# Shaping a minibinder against cytochrome b-c1 complex subunit 7

The starting design was a 66-residue helical minibinder that could not be placed with confidence anywhere on its target, cytochrome b-c1 complex subunit 7 from Aculeata. All structures and binding effects described here were computed by a predictive model, and none was measured at the bench.

Target sequence: MFTVRKLAFELSGYNKYGVYTHDMIDYTDPVVREALRRLPKDMLDARNFRIIRAMQLNFLKTYLPREKWVTFEQDLEYRYLGQYIKEIEAERAEIQKFGCLNYSDTDWPADKPI

Starting binder: MFAKMARSLRRVANNTDDPEFFRRMFFVLLNYYLERLDDDDEEFIREAIRLFRVLFREVRRRARAQ

Predicted complex (target, then binder):
């Protein structure tokens, strides 16, 4: 069943705009938002460029040339938020264990809707 | 893990009126959470698709109301 992840990647369609899965993870997740806040500036700037380019391509209803599309293998190799997410989740688990009497929910409220 | 995906998916649904965008984001989130599980858990996928169908109908309904 490993093909479900490949199928989901292909059905999303965003690889044709040259973006990676970690570029597009939902920023409304508090863990993802903190991971993005910790990301080195050069990586964040590159991510923002890829997103802006993707938005322009989507508006113009066009795609990058096929040689510039992100492949499934390239996407698997560039999961740059993974280390930050792992660290943040470990920190949250320790906070729940040590610091928060009556902390009834490990999920933070969402920020204001965009 | 499903609770986290469900919360993320509901947030996306509540913040868009574009059914095509929502559908694409569903597949991004599915890819992401299956990777974190490191397992193509059939029950997870089934429940994710069930939730997607409910939310997609709601997003599409709002899009038509505009």

Each mutant was built from the best design so far, the incumbent, and compared with it. Mutations always refer to the binder.

## The middle of the second helix

The first mutant, Leu29Val + Leu30Asp + Asn31Thr, was disfavored by the calculation. It shortened one leucine of the second helix, replaced the next with an acid and added a branched polar residue. Neither design had a reliable pose, so contacts could not explain the difference.

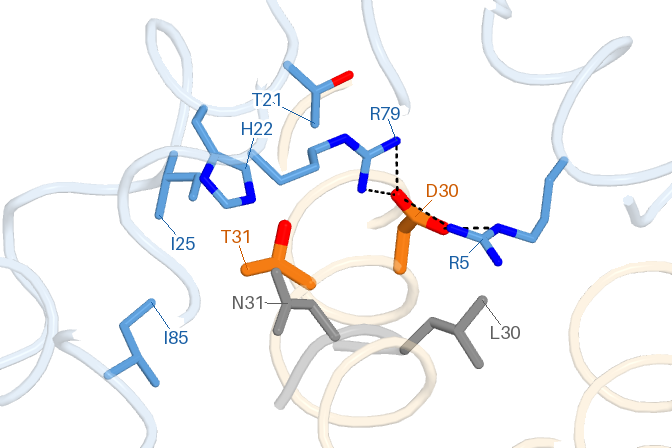
Asn31Thr and Leu30Asp near target Arg5, Thr21 and Arg79, with the old binder laid onto the new pose, old side chains in gray, new ones in orange and target residues in blue. The close-ups each come from a single predicted structure, whose polar contacts are dashed; only those that persist from model to model count as bonds in the text.

With Tyr32Glu, in the same helix, predicted affinity rose sharply. The binder now took up a defined position, in which Glu32 formed a hydrogen bond with target His22, lay against target Ile25 and made a salt bridge with target Arg79. A carboxylate probably suited this polar, basic patch better than a bulky, neutral ring. This mutant became the incumbent.

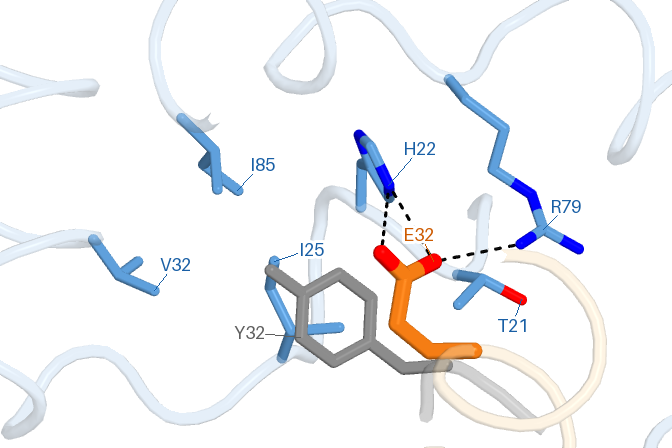
Tyr32Glu among target His22, Ile25 and Arg79.

Val28Ala, a turn earlier, was predicted to destabilize the complex severely. The valine had nestled against target Tyr14, Met24 and Ile25, whereas the mutant had no dependable pose. Alanine's methyl group was presumably too small to cover this largely hydrophobic surface.

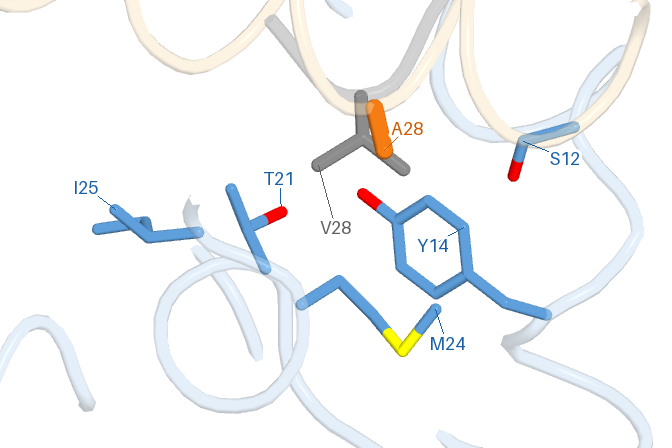
Val28Ala facing target Tyr14, Met24 and Ile25.

## The first helix and its surroundings

The calculation strongly disfavored Arg11Phe in the first helix. The arginine had formed salt bridges with target Asp26 and Asp29 and rested against target Thr28. Phenylalanine offers this acidic loop no complementary charge, a likely reason why the binder could no longer be placed reliably.

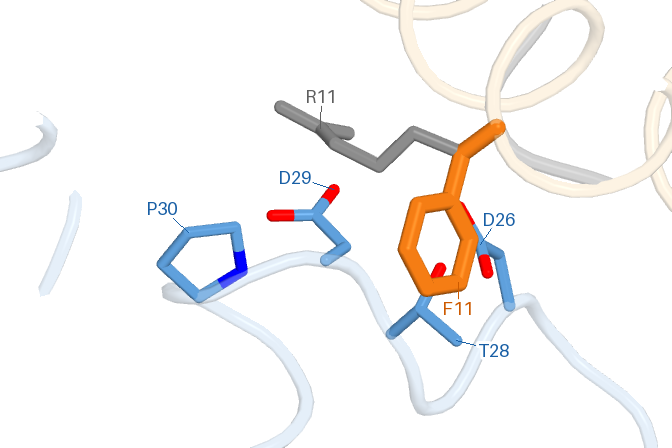
Arg11Phe laid onto the earlier pose, beside target Asp26, Thr28 and Asp29.

For Arg7Tyr + Val12Thr + Asn31Ser, the predicted effect was large and negative. In the first helix, Arg7 had touched target Ile114, and Val12 had touched target Asp26. In the second, Asn31 had hydrogen-bonded to the target's Thr21, Arg79 and Arg5 backbone. The pose became uncertain, but no one mutation could be blamed.

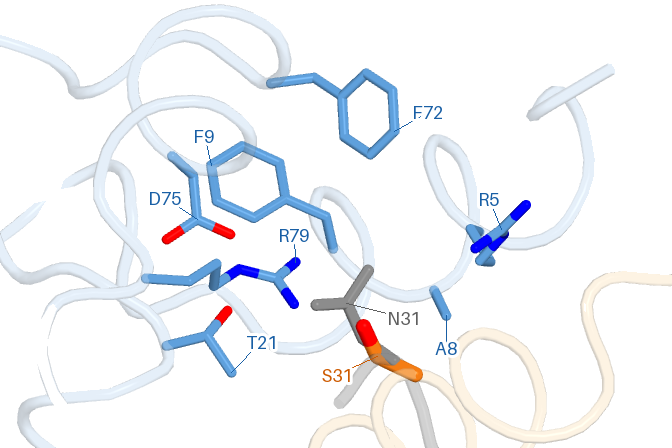
Asn31Ser with target Arg5, Thr21 and Arg79.

## Around the target's amino terminus

Predicted affinity fell steeply with Asn15Ser + Leu34Gln + Asp40Trp, and no clear pose remained. Binder Asn15 had only grazed target Thr28. Leu34, in the second helix, and Asp40, in the following loop, had both pressed against target Val4 and Arg5. Asp40 had also made a hydrogen bond to the Val4 backbone and a salt bridge with Arg5. Disturbing this cluster plausibly mattered more than altering the glancing contact.

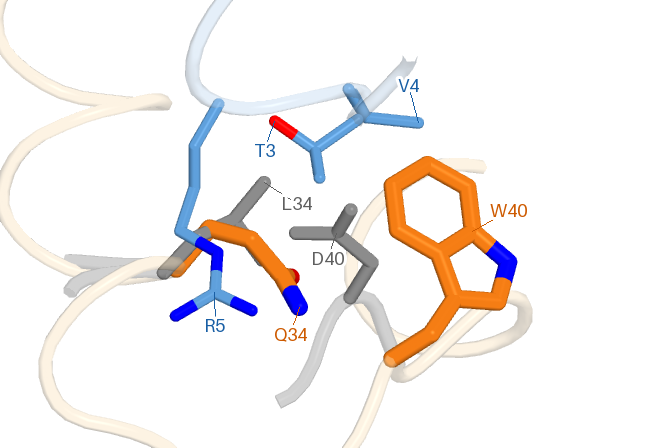
Asp40Trp and Leu34Gln laid onto the earlier pose, near target Thr3, Val4 and Arg5.

The single mutation Asp40Phe was heavily disfavored by the calculation. It too left the placement unresolved, showing that a change at this loop position alone was enough. Neither aromatic side chain could reproduce the aspartate's pairing with target Arg5, and their bulk may have added to the cost.

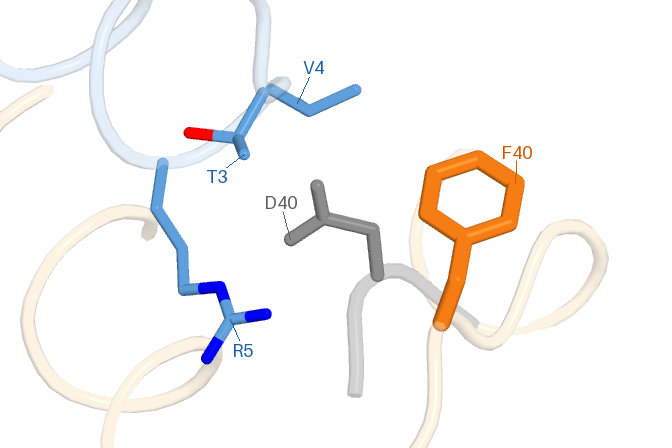
Asp40Phe laid onto the earlier pose, next to target Thr3, Val4 and Arg5.

Leu30Ile, in the second helix, had a negative predicted effect. Leucine had sat against target Ala8, which isoleucine scarcely reached, and binder Asp40 also lost its packing against target Arg5. These isomers differ in where they branch, so side-chain shape appeared to influence how the nearby loop was seated.

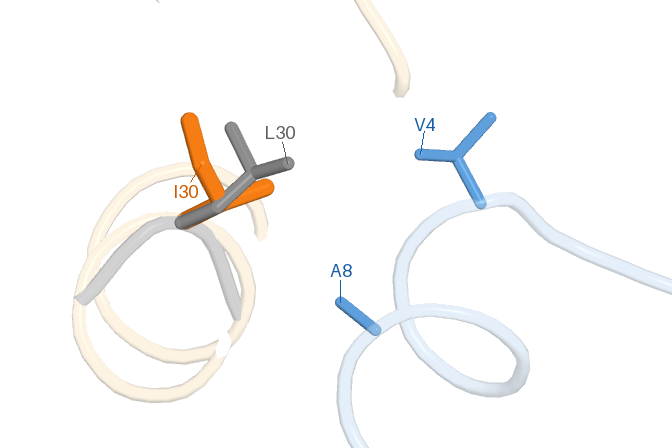
Leu30Ile opposite target Val4 and Ala8.

## The flanks of the interface

Arg36Asp, late in the second helix, was predicted to destabilize the complex greatly. The arginine had formed a salt bridge with target Glu89, while the mutant lacked a convincing pose. Reversing the charge probably turned attraction into repulsion.

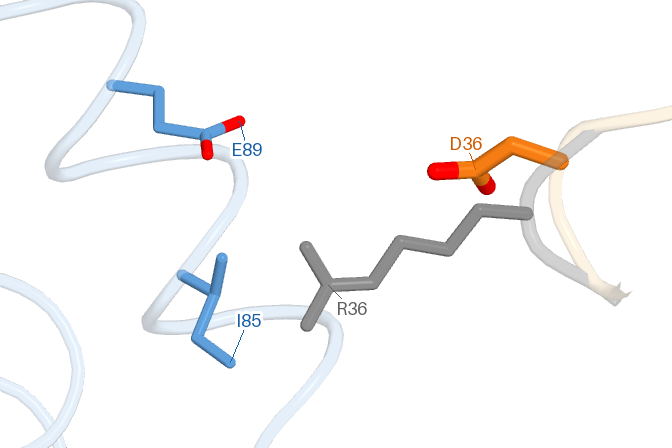
Arg36Asp near target Ile85 and Glu89.

In the third helix, Ile45Tyr brought a large fall in predicted affinity. Isoleucine had made an aliphatic contact with target Val4, and with tyrosine the binding mode became uncertain. The longer, hydroxyl-tipped ring may have fitted poorly against so small a hydrophobic partner.

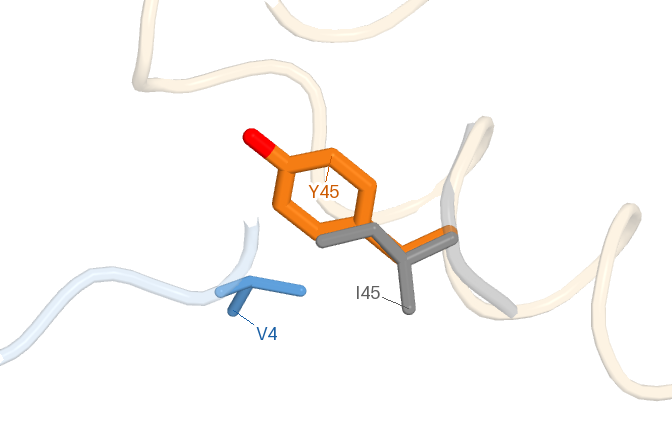
Ile45Tyr laid onto the earlier pose, beside target Val4.

## The hydrophobic center

Val28Phe was strongly disfavored by the calculation. Valine's fit against target Tyr14, Met24 and Ile25 again gave way to an ill-defined pose. Taken together with the alanine mutant, this suggested a site with a narrow size tolerance, which a methyl group underfilled and a ring crowded.

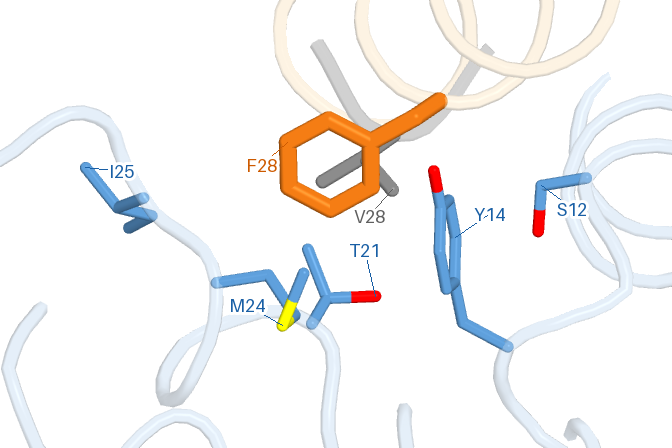
Val28Phe among target Ser12, Tyr14, Met24 and Ile25.

Next door, the predicted effect of Phe27Val was sharply negative. The binder's ring had spread over Ala8, Leu11 and Ser12 on a target helix. Valine probably could not span that surface, and the mutant found no secure placement. The incumbent still carried only Tyr32Glu.

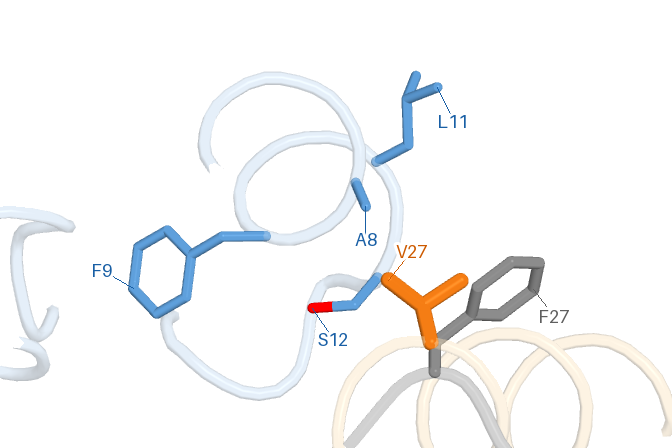
Phe27Val facing target Ala8, Leu11 and Ser12.

## The target's acidic loop

Asn15Arg, in the first helix, was predicted to stabilize the complex. Where asparagine had merely brushed target Thr28, arginine lay against it and formed a salt bridge with target Asp26. Greater reach and a positive charge likely let it join binder Arg11 in engaging this loop. The mutation was carried forward with Tyr32Glu.

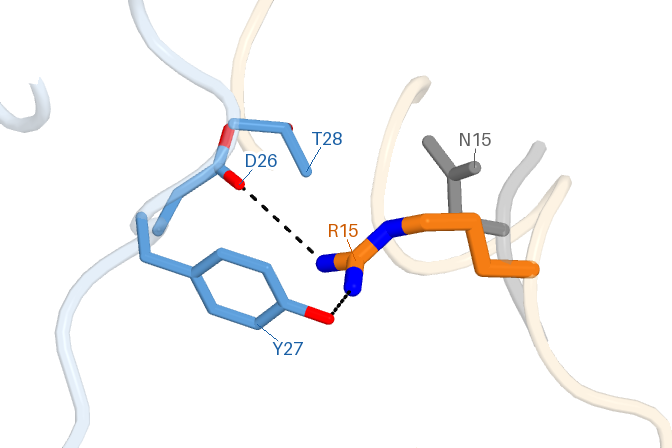
Asn15Arg alongside target Asp26, Tyr27 and Thr28.

## The second helix and the adjoining loop

Predicted affinity rose with Val28Thr + Asn31Leu + Glu35Asn. Binder position 28 traded packing against target Tyr14 and Met24 for a hydrogen bond to target Ser12; threonine is close to valine in size, consistent with the tolerance inferred earlier. Position 31 made the opposite trade, giving up a hydrogen bond to target Thr21 to lie against target Arg5 and Phe9. Glu35 had touched target Leu76 and Arg5, forming a salt bridge with the latter, whereas Asn35 hydrogen-bonded to that arginine and leaned on target Arg79.

Elsewhere, binder Arg24 lost its hydrogen bond to the backbone of target Ser12, and binder Glu32 lost its salt bridge with target Arg79, which thus appeared dispensable in this setting. The gain could not be assigned to any single mutation, and all three entered the incumbent.

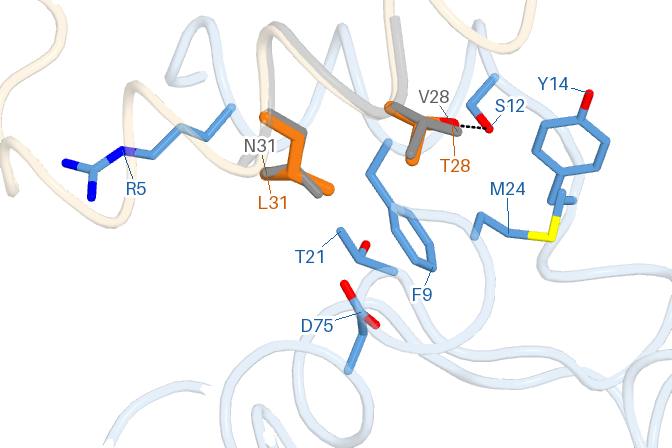
Asn31Leu and Val28Thr with target Arg5, Phe9, Ser12, Tyr14, Thr21 and Met24.

Lys4Arg + Met25Ala + Asn35Asp was predicted to destabilize the complex severely, leaving no trustworthy pose. In the first helix, Lys4 had formed a salt bridge with target Glu89. In the second, Met25 had covered target Tyr14 and Met24, while Asn35 had engaged target Arg5 and Arg79. Lost methionine packing was a plausible cause, since position 4 kept its charge and position 35 had previously accommodated an acid, but the mutations were not tested separately.

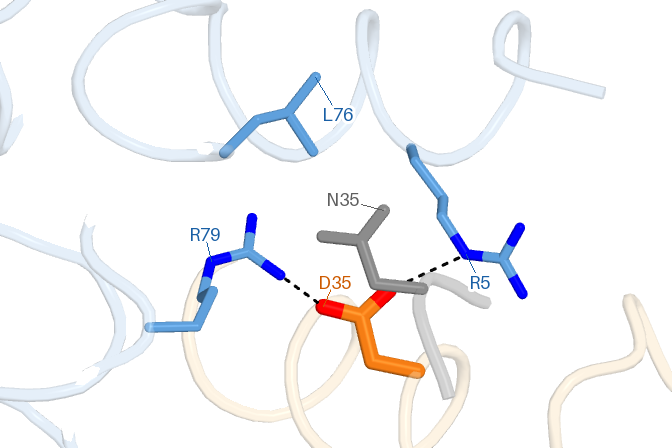
Asn35Asp near target Arg5, Leu76 and Arg79.

Asp39Ser left predicted affinity essentially unchanged. Both side chains made only marginal contact with target Arg5, suggesting that this loop position contributed little, unlike binder Asp40 beside it. The incumbent was retained.

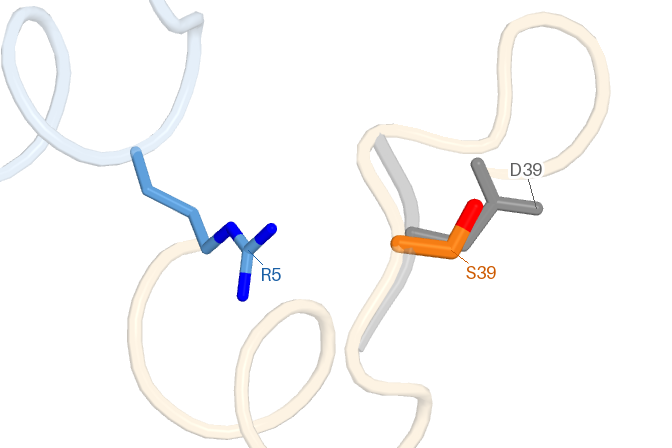
Asp39Ser beside target Arg5.

## The interface as a whole

The best design carried Asn15Arg + Val28Thr + Asn31Leu + Tyr32Glu + Glu35Asn. It was strongly favored over the start by the calculation, and its interface was predicted with confidence.

Final binder: MFAKMARSLRRVANRTDDPEFFRRMFFTLLLEYLNRLDDDDEEFIREAIRLFRVLFREVRRRARAQ

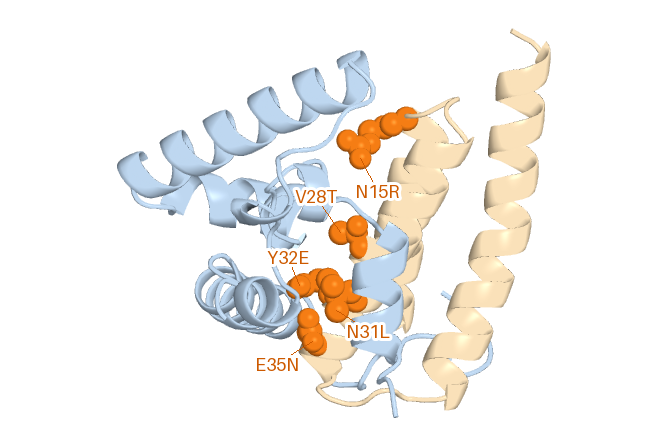
The whole final complex, with the target in pale blue, the binder in pale orange and side chains that differ from the start as orange spheres.

The predictions favored a binder whose second helix carried the center of the interface. Its hydrophobic face placed Met25 on target Tyr14 and Met24, and Phe27, Leu31 and Leu34 along the target's amino-terminal helix, with Ile45 adding support from the third helix. Binder position 28 called for a small branched residue, valine or threonine, and position 32 for glutamate facing target His22, the mutation that first gave a defined pose.

Around this center, the predictions favored complementary charges: binder Arg11 and Arg15 toward the target's acidic loop, basic residues at binder positions 4 and 36 near target Glu89, and binder Asp38 and Asp40, with the neutral Asn35, around target Arg5. The changes they argued against were aromatic rings at binder positions 11, 28, 40 and 45, smaller side chains at 27 and 28, isoleucine at 30 and a reversed charge at 36.